The target is cytidine deaminase: MNRQELITEALKARDMAYAPYSKFQVGAALLTKDGKVYRGCNIENAAYSMCNCAERTALFKAVSEGDTEFQMLAVAADTPGPVSPCGACRQVISELCTKDVIVVLTNLQGQIKEMTVEELLPGAFSSEDLHDERKL

The starting binder is a nanobody, numbered sequentially along its chain: EVQLLESGGGEVQPGGSLRLSCAASGFTVSDAYLSWYRQAPGKQREWVSEIESDGLLFYAESVKGRFTISRDNAKNTLYLQMSSLRAEDTAVYYCAKAERILFYREEIHWGQGTLVTVKP

Structures and outcomes alike are computed: a prediction, not an assay, settles each comparison.

## Mutant 1: F58Q

The binder's Phe58, in CDR2, rests against target Lys113 and Met115. The predicted affinity of F58Q, set against the starting design, comes out behind, so the start remains the incumbent, the best design so far. The mutant cannot be placed reliably on the target. Plausibly, a polar amide covers the nonpolar parts of these side chains less well than a ring.

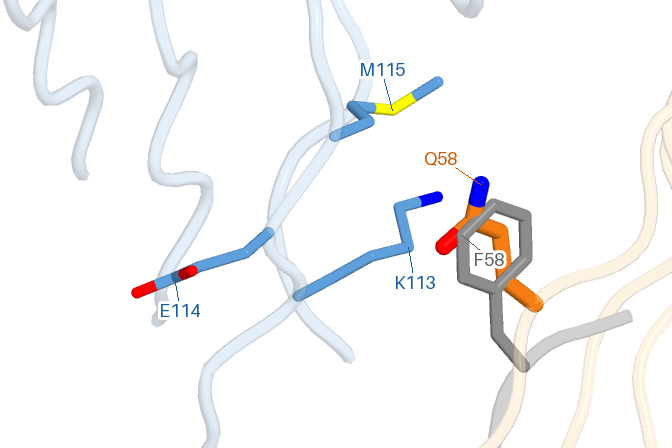
F58Q beside target Lys113, Glu114 and Met115, with the old side chain gray, the new one orange and target residues blue. Here and below, any dashes link polar atoms that lie close in one sampled model; only those that persist from model to model count as bonds in the text.

## Mutant 2: E50T

Glu50, also in CDR2, forms a salt bridge with target Lys113. With E50T, binding is expected to decrease sharply relative to the incumbent. The mutant's position is uncertain, but threonine is short and neutral, so losing the charge pair is the likely cost.

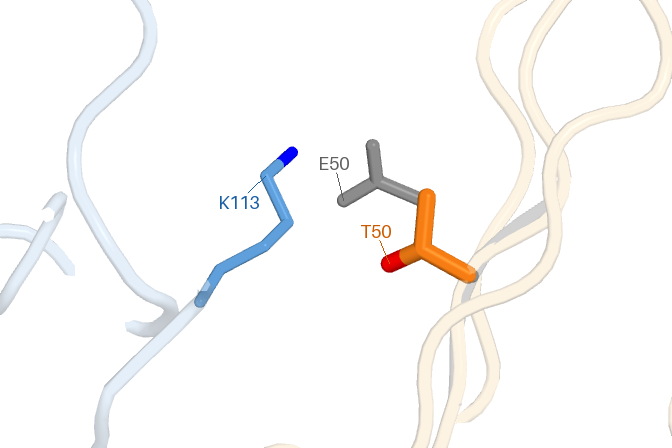
E50T laid onto the earlier design's pose, beside target Lys113.

## Mutant 3: D54S

Asp54 of CDR2 lies against target Pro122. Given D54S, the mutant is expected to surpass the incumbent in binding, and the edit is kept. Ser54 only grazes the proline, so the benefit may come from removing a charge beside a nonpolar ring.

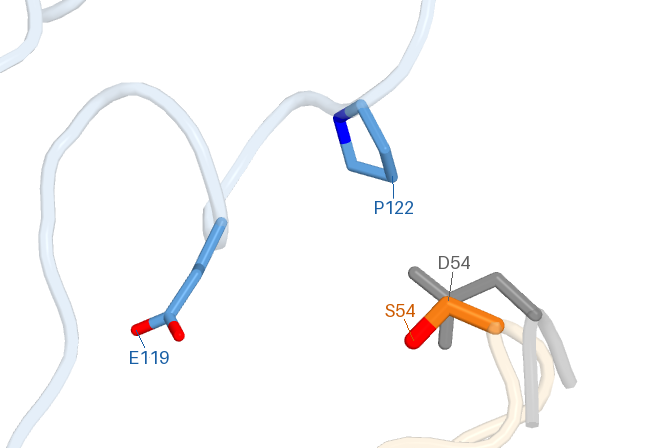
D54S with target Glu119 and Pro122.

## Mutant 4: E52L

In the incumbent, Glu52 of CDR2 forms salt bridges with target Arg90 and Lys113. With E52L, the binder is predicted to hold the target more loosely. Leu52 finds no stable partner, and binder Arg100 loses its contacts with target Ser84 and Cys86. Some packing appears elsewhere, but it apparently cannot replace an acid between positive charges.

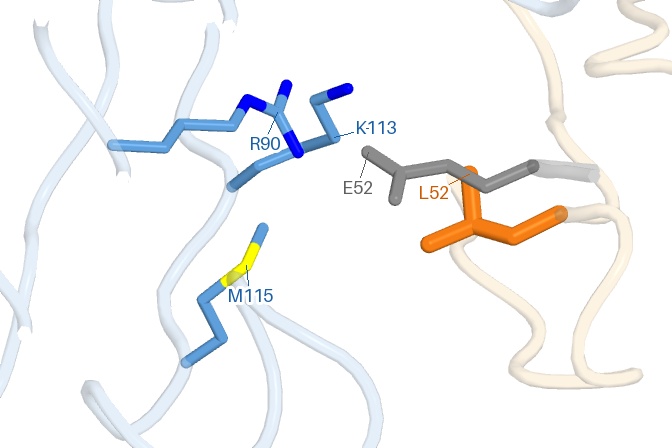
E52L with target Arg90, Lys113 and Met115.

## Mutant 5: E106Q

Glu106, in CDR3, only brushes target Ser84. The binder with E106Q is predicted to outbind the incumbent and takes its place. The pose shifts: Gln106 meets target Phe24, while binder Phe103 gains contact with target Arg56 and Cys86, including a backbone hydrogen bond to the latter. Although binder Arg100 and Ile108 give up contacts, shedding the charge may let the loop settle better overall.

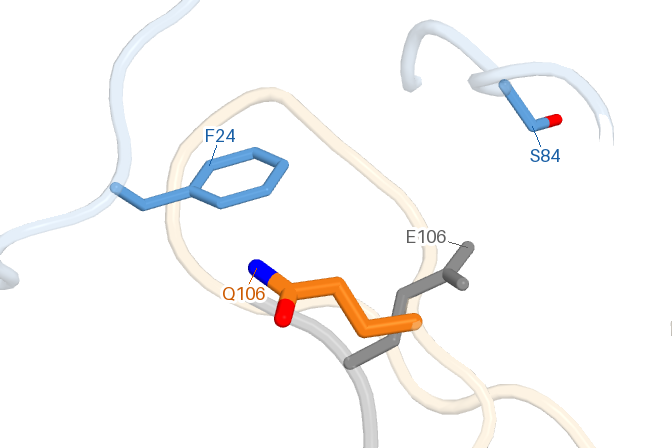
E106Q with target Phe24 and Ser84.

## Mutant 6: F103M and Y104S

In CDR3, Phe103 sits among target Cys51, Asn52, Cys53, Arg56, Cys86 and Cys89. Its neighbor Tyr104 fills a pocket that includes target Phe24, Val26, Val83 and Pro85, and hydrogen-bonds to Glu55 and the Ala54 backbone there. The computed affinity of F103M with Y104S comes out behind the incumbent's.

In a shifted pose, Met103 keeps only target Cys51 and Asn52, and Ser104 hardly reaches Phe24. The smaller side chains probably leave space unfilled, though their effects cannot be separated.

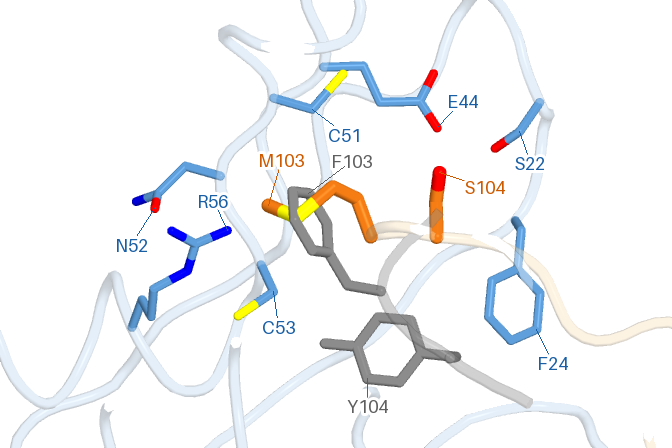
F103M and Y104S with target residues including Phe24, Cys51, Asn52 and Cys53.

## Mutant 7: L56K and Y104M

Leu56 of CDR2 leans on target Glu119, and binder Tyr104 occupies its pocket. With L56K and Y104M, binding is expected to drop far below the incumbent's.

Lys56 gains a salt bridge to Glu119, but Met104 merely skims target Ser22 and Phe24. The binder moves, and its Phe103 loses target Asn52 and Cys53. The vacated pocket is a plausible cause, although neither edit is tested alone.

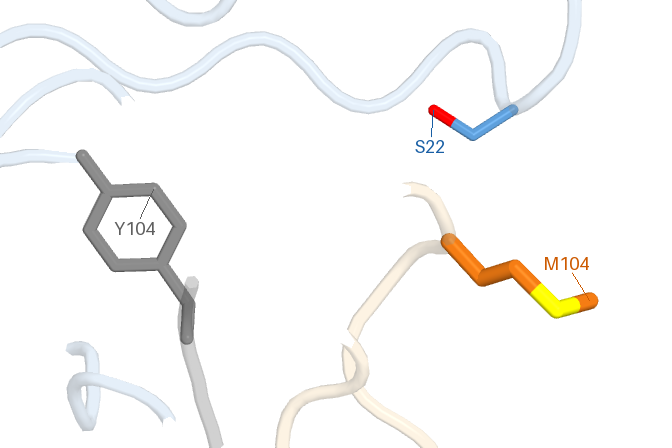
Y104M near target Ser22, with the old binder laid onto the new pose.

## Mutant 8: L56N and L102F

Binder Leu56 touches target Glu119, while Leu102 in CDR3 touches target Glu44 and Tyr48. Given L56N and L102F, the mutant is expected to roughly equal the incumbent in binding, and neither edit is kept. Asn56 hydrogen-bonds to the Glu119 backbone, and Phe102 extends to target Tyr21 and Ser22, while binder Arg105 leaves target Cys86. Added contacts need not bring a net gain.

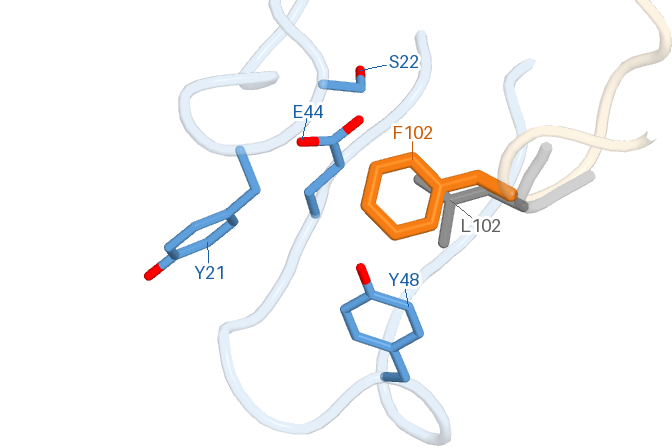
L102F with target Tyr21, Ser22, Glu44 and Tyr48.

## Mutant 9: R100D

Arg100 of CDR3 contacts target Cys86. Once R100D reverses its charge, the binder is predicted to bind more tightly and becomes the incumbent. Asp100 still contacts Cys86, and binder Glu50 adds packing against target Lys113. These contacts explain little; less positive charge in the neighborhood of target Arg90 is one possible reason.

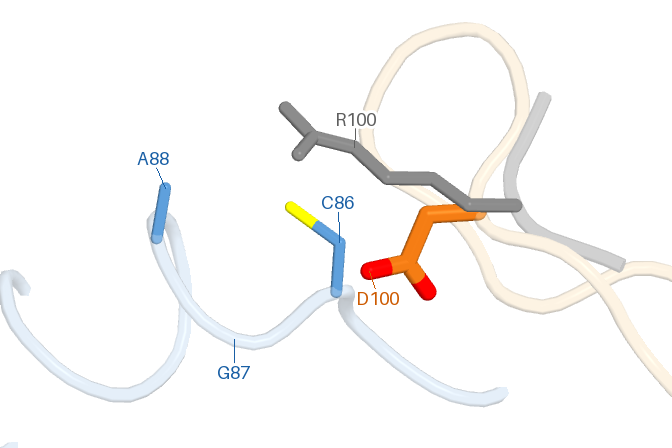
R100D with target Cys86, Gly87 and Ala88.

## Mutant 10: F103Y

F103Y adds a hydroxyl to the binder ring lodged among the target's cysteines. In predicted binding, the mutant about matches the incumbent, so Phe103 stays. Tyr103 hydrogen-bonds to target Asn42 and Glu44 but lets go of Cys86 and Cys89, which suggests an even trade.

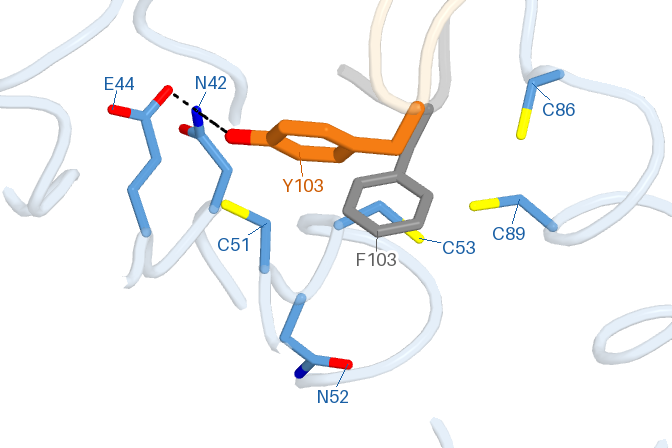
F103Y with target residues including Asn42, Glu44, Cys86 and Cys89.

## Mutant 11: Y33D and E107P

Tyr33 in CDR1 has no consistent partner, and Glu107 in CDR3 scarcely reaches target Pro80. The modelled affinity of Y33D with E107P comes out ahead of the incumbent's, and both edits carry forward.

Pro107 now rests on Pro80, while Asp33 lightly touches target Ser84. Binder Trp47 and Arg105 gain packing with target Lys113 and Arg90, respectively. Proline may stiffen the loop while offering a nonpolar surface, but the credit belongs to the pair.

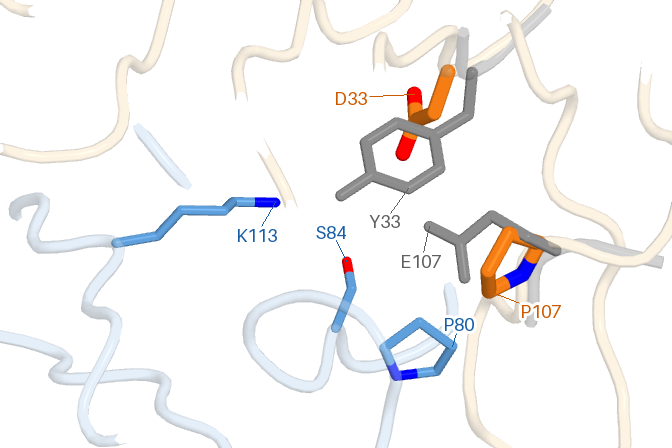
Y33D and E107P with target Pro80, Ser84 and Lys113.

## Mutant 12: F103Y and Y104L

Binder Phe103 still lies among the cysteines, and Tyr104 still bonds to target Ala54 and Glu55. With F103Y and Y104L, binding is expected to decrease relative to the incumbent.

Tyr103 again reaches target Asn42 and Glu44. Leu104 retains target Phe24 and Val26 but loses the hydrogen bonds and the rest of the pocket. Since F103Y alone is about neutral in an earlier background, Y104L is the likelier cause.

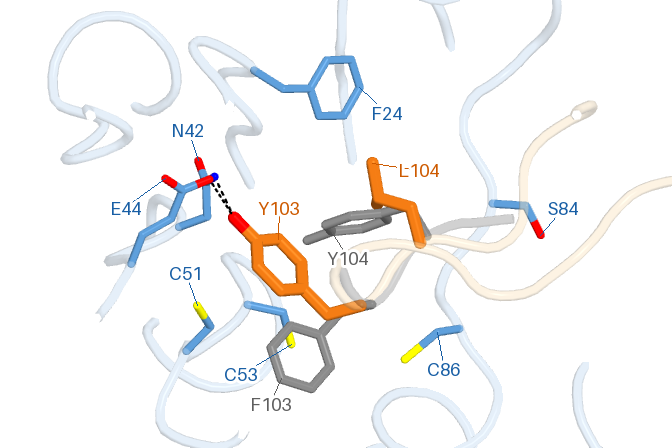
F103Y and Y104L with target residues including Phe24, Asn42, Glu44 and Cys53.

## Mutant 13: F103G and R105E

Binder Phe103 combines ring packing with a backbone bond to target Cys86. Arg105 of CDR3 bonds backbone to backbone with target Ser84 and lies against the like-charged Arg90. Given F103G and R105E, the mutant is expected to fall short of the incumbent in binding.

Both backbone bonds survive, but the packing at both positions disappears. Any relief of charge repulsion seems too small to offset that loss.

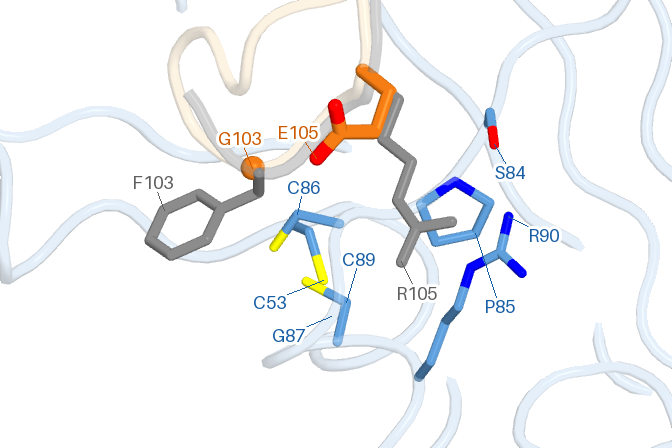
F103G and R105E with target residues including Cys53, Ser84, Cys86 and Arg90.

## Mutant 14: F58M and D100L

Binder Phe58 covers target Lys113 and Met115, while binder Asp100 now only grazes target Cys86. With F58M and D100L, the binder is predicted to bind more loosely than the incumbent.

Leu100 settles against Cys86, but Met58 misses Met115, and binder Glu52 loses its salt bridge to Lys113. As with F58Q, losing the ring may matter, though removing the acid at 100 could also contribute.

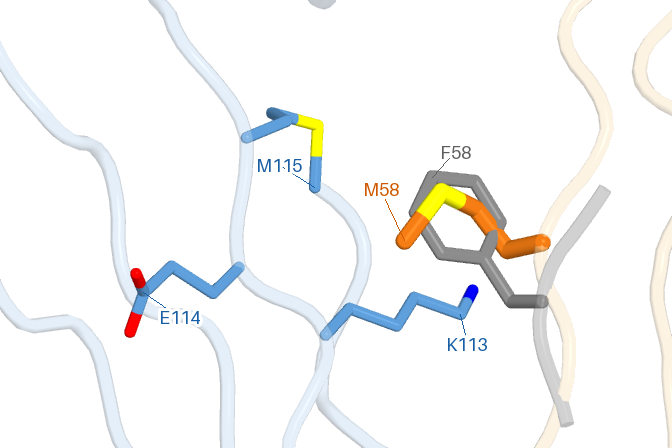
F58M with target Lys113, Glu114 and Met115.

## Mutant 15: Q106L

Binder Gln106 lies against target Phe24. The binder with Q106L is predicted to roughly match the incumbent, so glutamine stays. Leu106 makes only glancing contact with target Phe24 and Thr79. This suggests that the gain from E106Q owes more to removing the charge than to the amide itself.

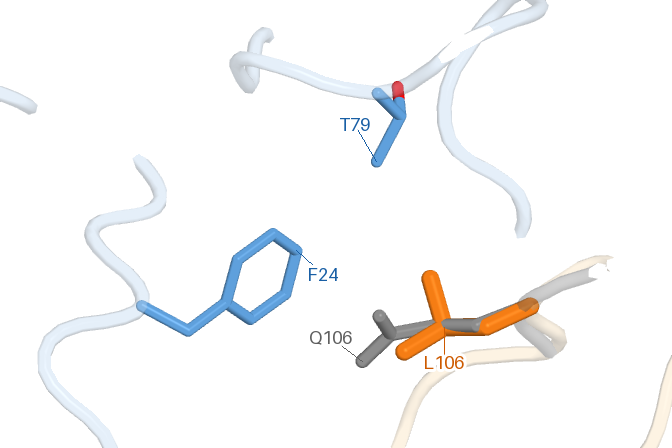
Q106L with target Phe24 and Thr79.

## What the target wants

The best design overall is mutant 11, which carries Y33D, D54S, R100D, E106Q and E107P. It is predicted to bind far better than the start, with a confidently modelled interface.

Its sequence is: EVQLLESGGGEVQPGGSLRLSCAASGFTVSDADLSWYRQAPGKQREWVSEIESSGLLFYAESVKGRFTISRDNAKNTLYLQMSSLRAEDTAVYYCAKAEDILFYRQPIHWGQGTLVTVKP

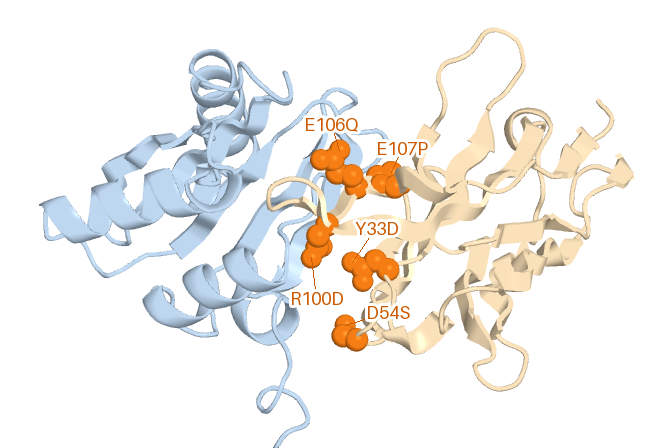
The final complex, with the target pale blue, the binder pale orange and side chains that differ from the start as orange spheres.

The predictions favor a pair of aromatic residues in CDR3. Position 103 takes phenylalanine or tyrosine beside target Cys51 and Cys53. Position 104 does best as tyrosine, packing against target Phe24 and Val26 while hydrogen-bonding to Ala54 and Glu55. Every mutant that removes either ring fares worse, though each carries two edits.

In CDR2, they favor glutamates at 50 and 52 to pair with target Lys113 and Arg90, and phenylalanine at 58 over target Lys113 and Met115. Framework Tyr37 and Trp47 add contacts around target Gly81, but no mutant tests them.

Around these anchors, the predictions prefer a small neutral residue at binder position 54, an uncharged one at 106, aspartate over arginine at 100, and Pro107 together with Asp33. They argue against removing the glutamates at 50 and 52 or trading the rings at 58, 103 and 104 for nonaromatic side chains, even hydrophobic ones.